# A nanobody interface on a Cryobacterium thioredoxin family protein

A lone tyrosine was the only aromatic residue in the site examined on the target, a thioredoxin family protein from Cryobacterium. All structures and outcomes described here were computed rather than measured.

Target sequence: MTTIELLYIAGCPNSVQALIRLQRAVDNTMHSNTVITSTLIDSAETAGQVLFAGSPTILVDGVDLFPSDGRTSDLACRIYVTPNGMAGAPTQEQIEAALAAHG

Starting nanobody (VHH) sequence: QVQLQESGGGLVQPGGSLRLSCAASGFTLSNHDMYWVRQAPEKGLEWVSTIESRSGTKYYKDSVKGRFTVSRDNAKNTLYLQMNSLKPEDAAQYYCAKIGRGSGSDVYDLLSRGQGTQVTVSS

Backbone model:
Amino acid sequence: MTTIELLYIAGCPNSVQALIRLQRAVDNTMHSNTVITSTLIDSAETAGQVLFAGSPTILVDGVDLFPSDGRTSDLACRIYVTPNGMAGAPTQEQIEAALAAHG
Amino acid sequence: QVQLQESGGGLVQPGGSLRLSCAASGFTLSNHDMYWVRQAPEKGLEWVSTIESRSGTKYYKDSVKGRFTVSRDNAKNTLYLQMNSLKPEDAAQYYCAKIGRGSGSDVYDLLSRGQGTQVTVSS
Repeated sequence: MTTIELLYIAGCPNSVQALIRLQRAVDNTMHSNTVITSTLIDSAETAGQVLFAGSPTILVDGVDLFPSDGRTSDLACRIYVTPNGMAGAPTQEQIEAALAAHG
Repeated sequence: QVQLQESGGGLVQPGGSLRLSCAASGFTLSNHDMYWVRQAPEKGLEWVSTIESRSGTKYYKDSVKGRFTVSRDNAKNTLYLQMNSLKPEDAAQYYCAKIGRGSGSDVYDLLSRGQGTQVTVSS
């Protein structure tokens, strides 16, 4: 069983889009026993207790699916580099590729 | 008890307009980022619009920018989606939502949402 956790904050608009893309990516990578959990990060203390790198952060079995410059306790929106430029969430294709490489 | 109830859907011709409403109970709507999402039979769930909790800043999927307007009335605890210049590709079941606390194998299980309201575009 693979556990995927989406960490998000209020005020960053991309969390539902990221969840939708994540679900589609999981479906396309043949992870039939995958559970997705969403976790609201509502304080700097909570952000410091998890591997949070800005909203949204996607963890697969506790490991950031998109390695970044580092962990943060700041309640901030994350920037992803995508083929179409800077964005607030990765593309579905980026998530699929990252899930395949994780495995 | 968190409850969301969408209404205002219907059948319209291309170019027509509809205003969707989403009545919220069991929580204060302005304390949460709120979302409109939709699902068409041939497509999975699709993000449409976001309104931020405190600021009220509004975000839209590119294909609906300039045609759809999300808004809220905090006194009535109600979210709205004004849909203008409707196209056949906008036909879908529309849901208002917030991210819920939980886990699941389907994104529907991770959202606090209502039963949805159907928007049909064409005769």

Numbering is sequential along each chain, not by an antibody scheme, and residues belong to the binder unless marked as the target's. Initially, CDR1 and CDR2 met the target loop at A10 to P13, the framework lay against the following helix, and CDR3 reached from that helix to the target strand at I36 to S38. Each design was built from and compared with the current lead, at first the starting nanobody.

## The helix face and the CDR3 backbone

According to the model, Y35W+L111P likely diminished binding. Y35 had rested against target V16, which L111 only grazed. The variant could not be placed reliably, so no new contacts explained the loss.

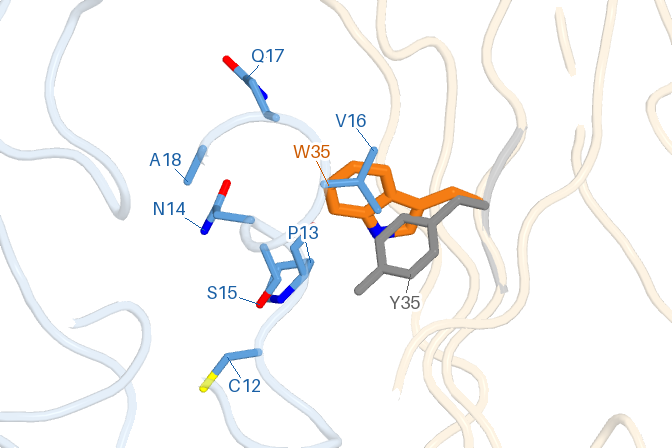
Y35W, overlaid on the earlier pose, near target P13 and V16, with the old side chain gray, the new one orange and target residues blue. In every panel, a dashed line is a polar contact in that particular model; the description keeps to bonds found in a majority of the models.

For R101S+G104S, the computed result was tighter binding, and this design became the current lead. R101 had made no steady contact, whereas S101 hydrogen-bonded to target Y8 and the backbone of target L40, suggesting that a short hydroxyl group suited this spot. S104 kept the backbone pairing with target I36, while G102 and S103 gained hydrogen bonds to the same strand.

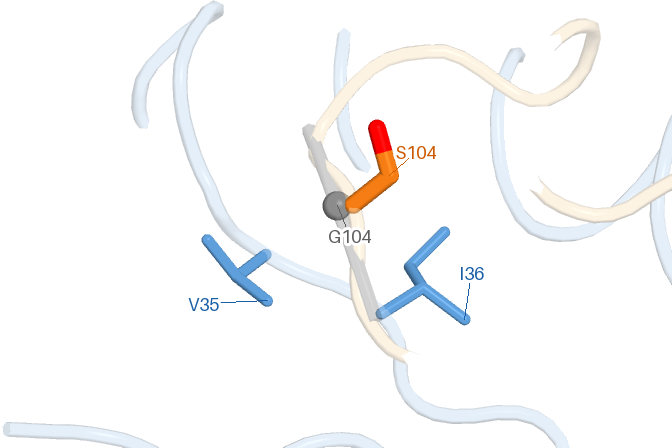
G104S beside target V35 and I36.

With Y35F+S105T in place, the nanobody was predicted to bind about as before, and the lead was retained. Lacking the hydroxyl, F35 lost a hydrogen bond and packing with target P13 but stayed against target V16. T105 added contact with target V35, so a loss and a gain may have offset each other.

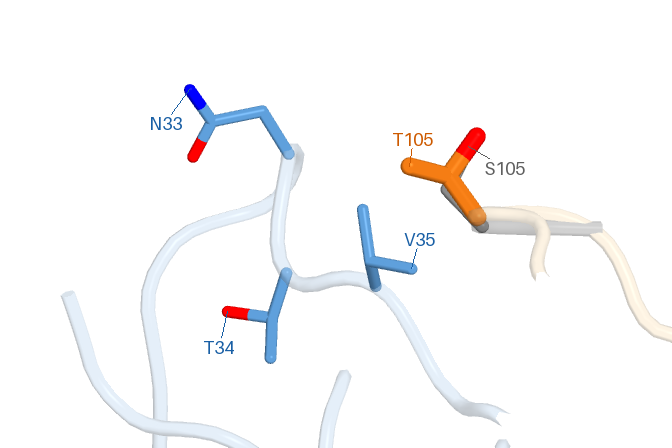
S105T beside target N33, T34 and V35.

The substitution set E52Y+S101R fell far below the current lead in predicted binding. E52 had touched target P13, and S101 had hydrogen-bonded to target Y8 and L40. No dependable pose emerged, leaving the cause unresolved.

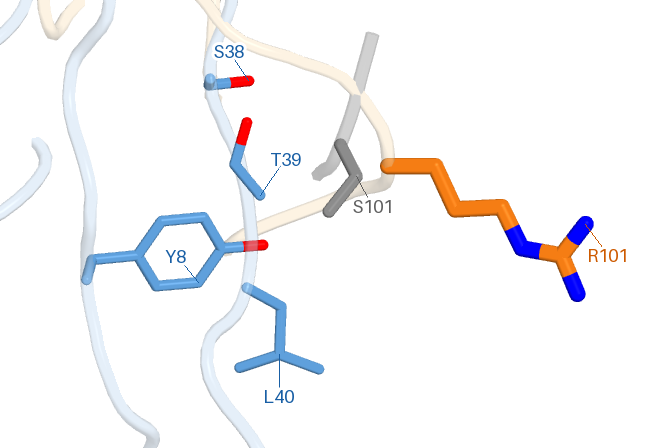
S101R, overlaid on the earlier pose, near target Y8 and L40.

Swapped into the current lead, G100M+S103L severely impaired modelled binding. The G100 backbone had hydrogen-bonded to target Y8 and S38, and S103 to target T37. The variant's placement was uncertain, but methionine may have crowded a close backbone approach, and leucine had no hydroxyl to offer.

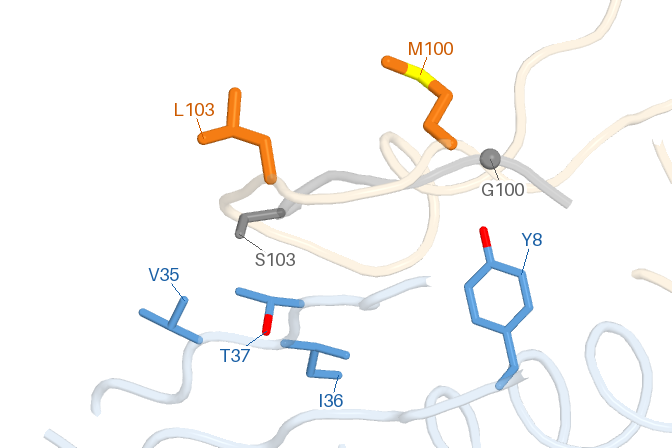
G100M+S103L with target Y8, V35, I36 and T37.

The model indicated that G102N+S103R likely weakened binding. G102 had paired with the backbone of target S38, whereas N102 only brushed the strand. R103 lay against target V35 and T37 without serine's hydrogen bond, and S101 lost its bonds too, consistent with CDR3 loosening from the strand.

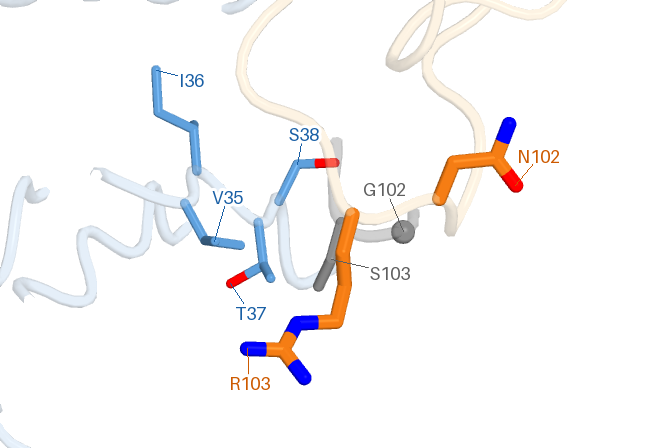
G102N+S103R along target V35 to S38.

## The strand–helix junction and the proline loop

Computation gave tighter binding for I99L+S105K, and both substitutions were carried forward. I99 had contacted target Y8, S15 and L19; L99 traded target L19 for V16 and added a backbone hydrogen bond to target Y8. Leucine, which branches farther from the backbone, may have fitted better here. K105 reproduced serine's contacts. Elsewhere, the K43 backbone gained a bond to target R24, although S101 lost its bond to target Y8.

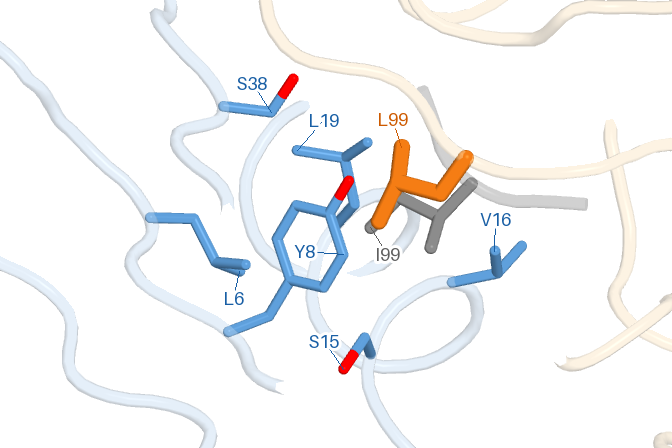
I99L among target Y8, S15, V16 and L19.

Once D33I+Y59I was introduced, the nanobody was expected to bind far more loosely. D33 had hydrogen-bonded to the backbone of target G11, and Y59 had leaned on target P13. The isoleucines instead skimmed target S68, G70 and V81, and T50 lost its hold on target P13, suggesting that the binder had shifted away from the loop.

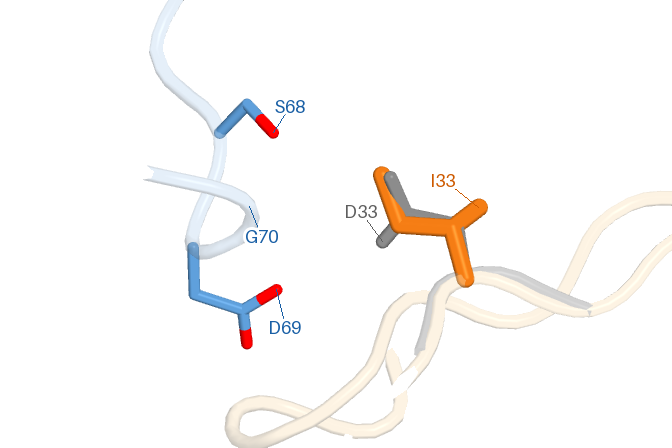
D33I near target S68, D69 and G70, with the old binder overlaid on the new pose.

In predicted binding, D33T+S103E roughly matched the current lead and was not kept. T33 hydrogen-bonded to the target backbone at A10 instead of G11, and Y35 gained a bond to the backbone of target C12. E103 still touched target T37 but no longer bonded to it. The new polar contacts may have compensated for the old.

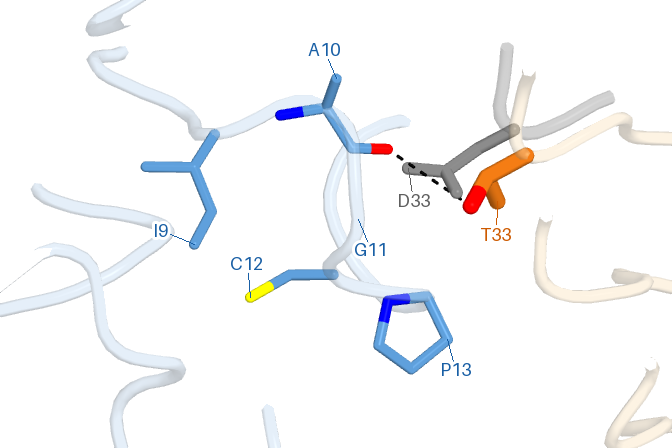
D33T beside target A10, G11 and C12.

Placed in the current lead, S104G+V107L impaired computed binding. G104 preserved the backbone pairing with target I36, while L107 shifted its packing from target L19 and Q23 to target L19 and I20. The contacts offered no clear cause; a more flexible loop or a poorer fit against the helix were both possible.

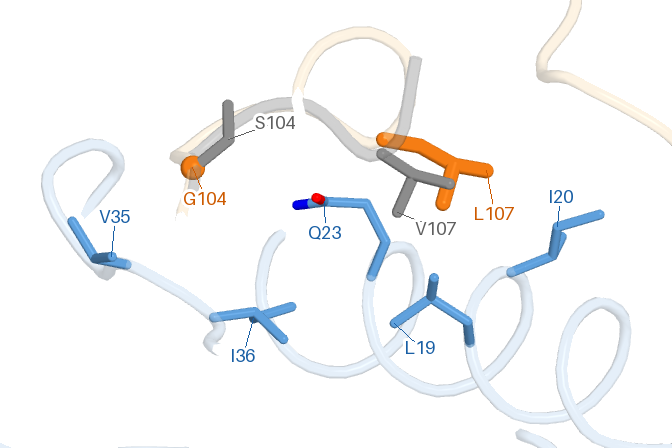
S104G+V107L with target L19, I20, Q23 and I36.

By the model's account, D33I+S104R likely reduced binding. I33 lay along target G11 to P13, but its side chain could not replace aspartate's hydrogen bond. R104 stayed paired with target I36. Bonds from T50 to target P13 and from L99 and G100 to target Y8 also disappeared, so nonpolar contact apparently did not make up for lost polar anchoring.

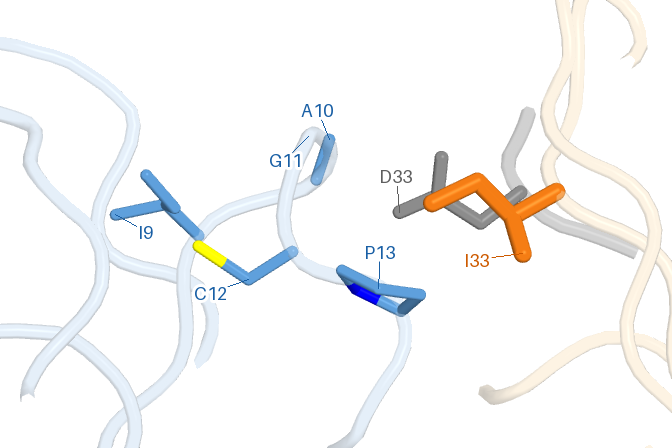
D33I beside target G11, C12 and P13.

The computed outcome for Y35G+E52M was much weaker binding. M52 settled on target G11 to P13, which E52 had scarcely reached, but G35 lost the tyrosine's contact with target V16, and T50 disengaged from target P13. Removing the ring probably left a gap that the methionine could not offset.

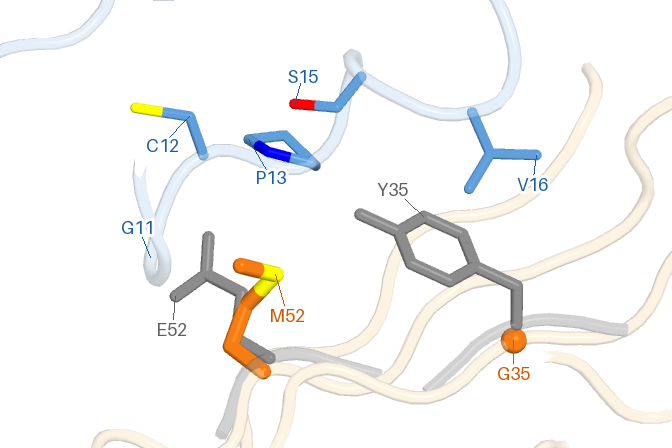
Y35G+E52M with target G11, P13 and V16.

Carrying L99I+V107I, the nanobody was predicted to bind more loosely. I107 added contact with target I20, and S101 regained its bond to target Y8, but the backbones at positions 99 and 100 lost theirs. Those backbone bonds may have mattered more than the added contacts.

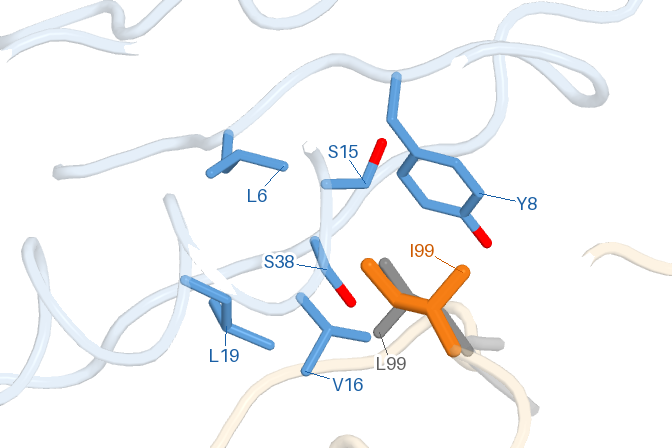
L99I among target Y8, S15, V16 and L19.

The pair S104G+V107Y greatly underperformed the current lead in modelled binding. G104 remained paired with target I36, and Y107 kept valine's contacts while adding target I20. However, hydrogen bonds from K43 to target R24 and from S103 to target T37 were lost, possibly because the bulky ring or the more flexible loop altered how the binder sat.

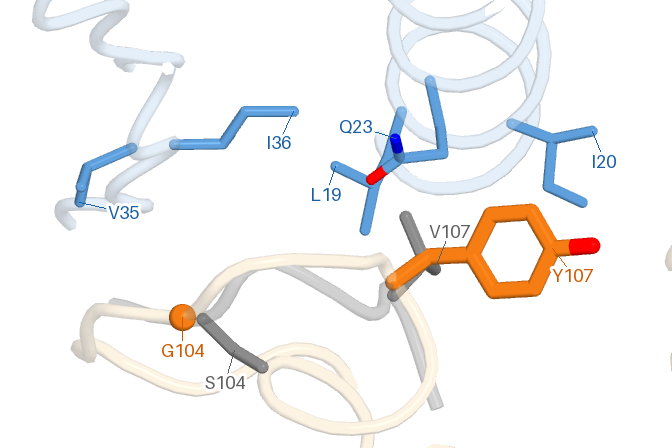
S104G+V107Y with target L19, I20, Q23 and I36.

## The flanking loops and the strand edge

Introduced into the current lead, E52I+K105T boosted predicted binding, and this design became the lead. I52 packed against target G11 and P13, where glutamate had made only glancing contact. T105 gave up a backbone bond to target Q23 but kept target N33 and added target V35. Both branched side chains plausibly suited these largely nonpolar patches.

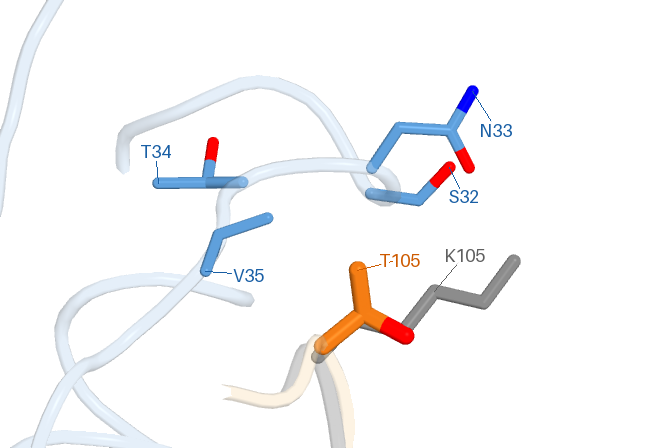
K105T beside target S32 to V35.

The model suggested that L99I+G102K likely diminished binding. I99 kept the backbone bond to target Y8 but lost contact with target S15, while K102 preserved the pairing with target S38. These small differences did not fully explain the decline.

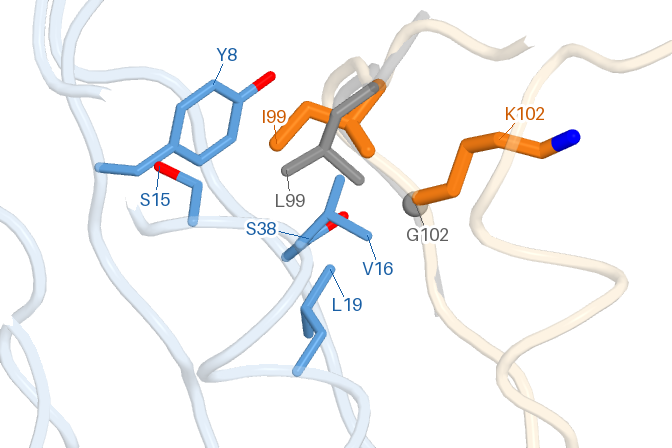
L99I+G102K with target Y8, S15, L19 and S38.

For D33P+G102Q, computed binding was much weaker. P33 still touched target A10 but lacked the hydrogen bond to the backbone of target G11. Q102 stayed paired with target S38, while L99 lost contact with target S15. The missing bond, proline's rigidity or the loss of glycine's conformational freedom could each have contributed.

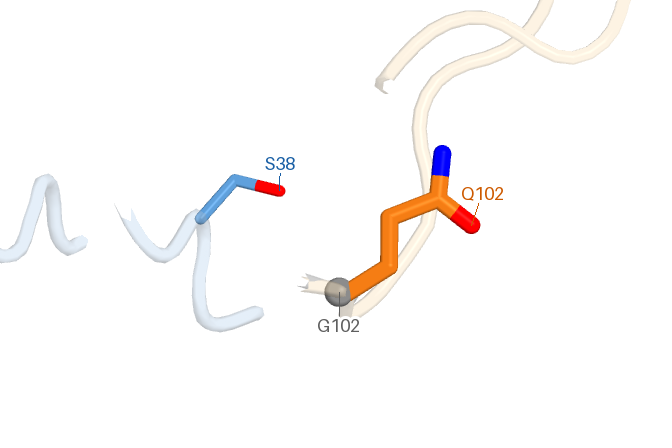
G102Q beside target S38.

## The interface as a whole

The best design carried E52I+I99L+R101S+G104S+S105T. Its interface was modelled with confidence, and its predicted binding was far better than that of the starting nanobody.

Final sequence: QVQLQESGGGLVQPGGSLRLSCAASGFTLSNHDMYWVRQAPEKGLEWVSTIISRSGTKYYKDSVKGRFTVSRDNAKNTLYLQMNSLKPEDAAQYYCAKLGSGSSTDVYDLLSRGQGTQVTVSS

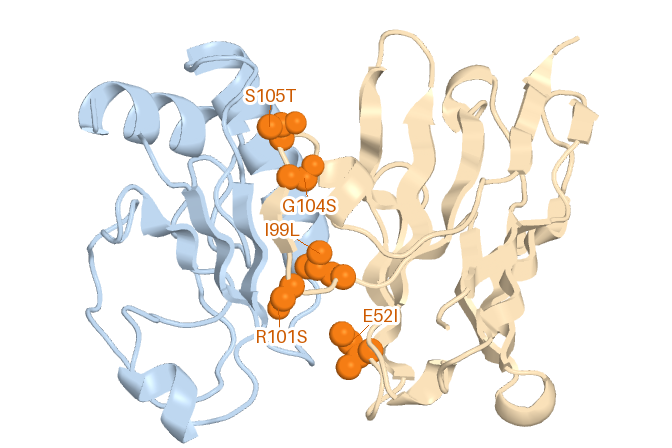
The final complex, with the target pale blue, the binder pale orange and side chains that differ from the start as orange spheres.

Because substitutions came in pairs, preferences at single positions remained inferences. The predictions favored a CDR3 of small residues running along the target strand, with backbone hydrogen bonds to target Y8, I36 and S38. That meant glycine at 100 and 102 and serine at 101, 103 and 104, although glutamate at 103 was tolerated in one pairing. Position 105 appeared permissive, accepting serine, lysine or threonine.

Against the target helix, the predictions favored leucine over isoleucine at 99, compact valine at 107, and tyrosine or phenylalanine at 35, with framework residues K43, L45 and W47 completing the contact. At the target's proline loop, they favored a short hydrogen-bonding side chain at 33, either aspartate or threonine, with nonpolar I52 joining T50 and Y59 around target P13. They argued against nonpolar residues at 33, glycine or tryptophan at 35, replacing glycine at 100 or 102, and enlarging valine at 107, since every design with such a change was predicted to bind more weakly.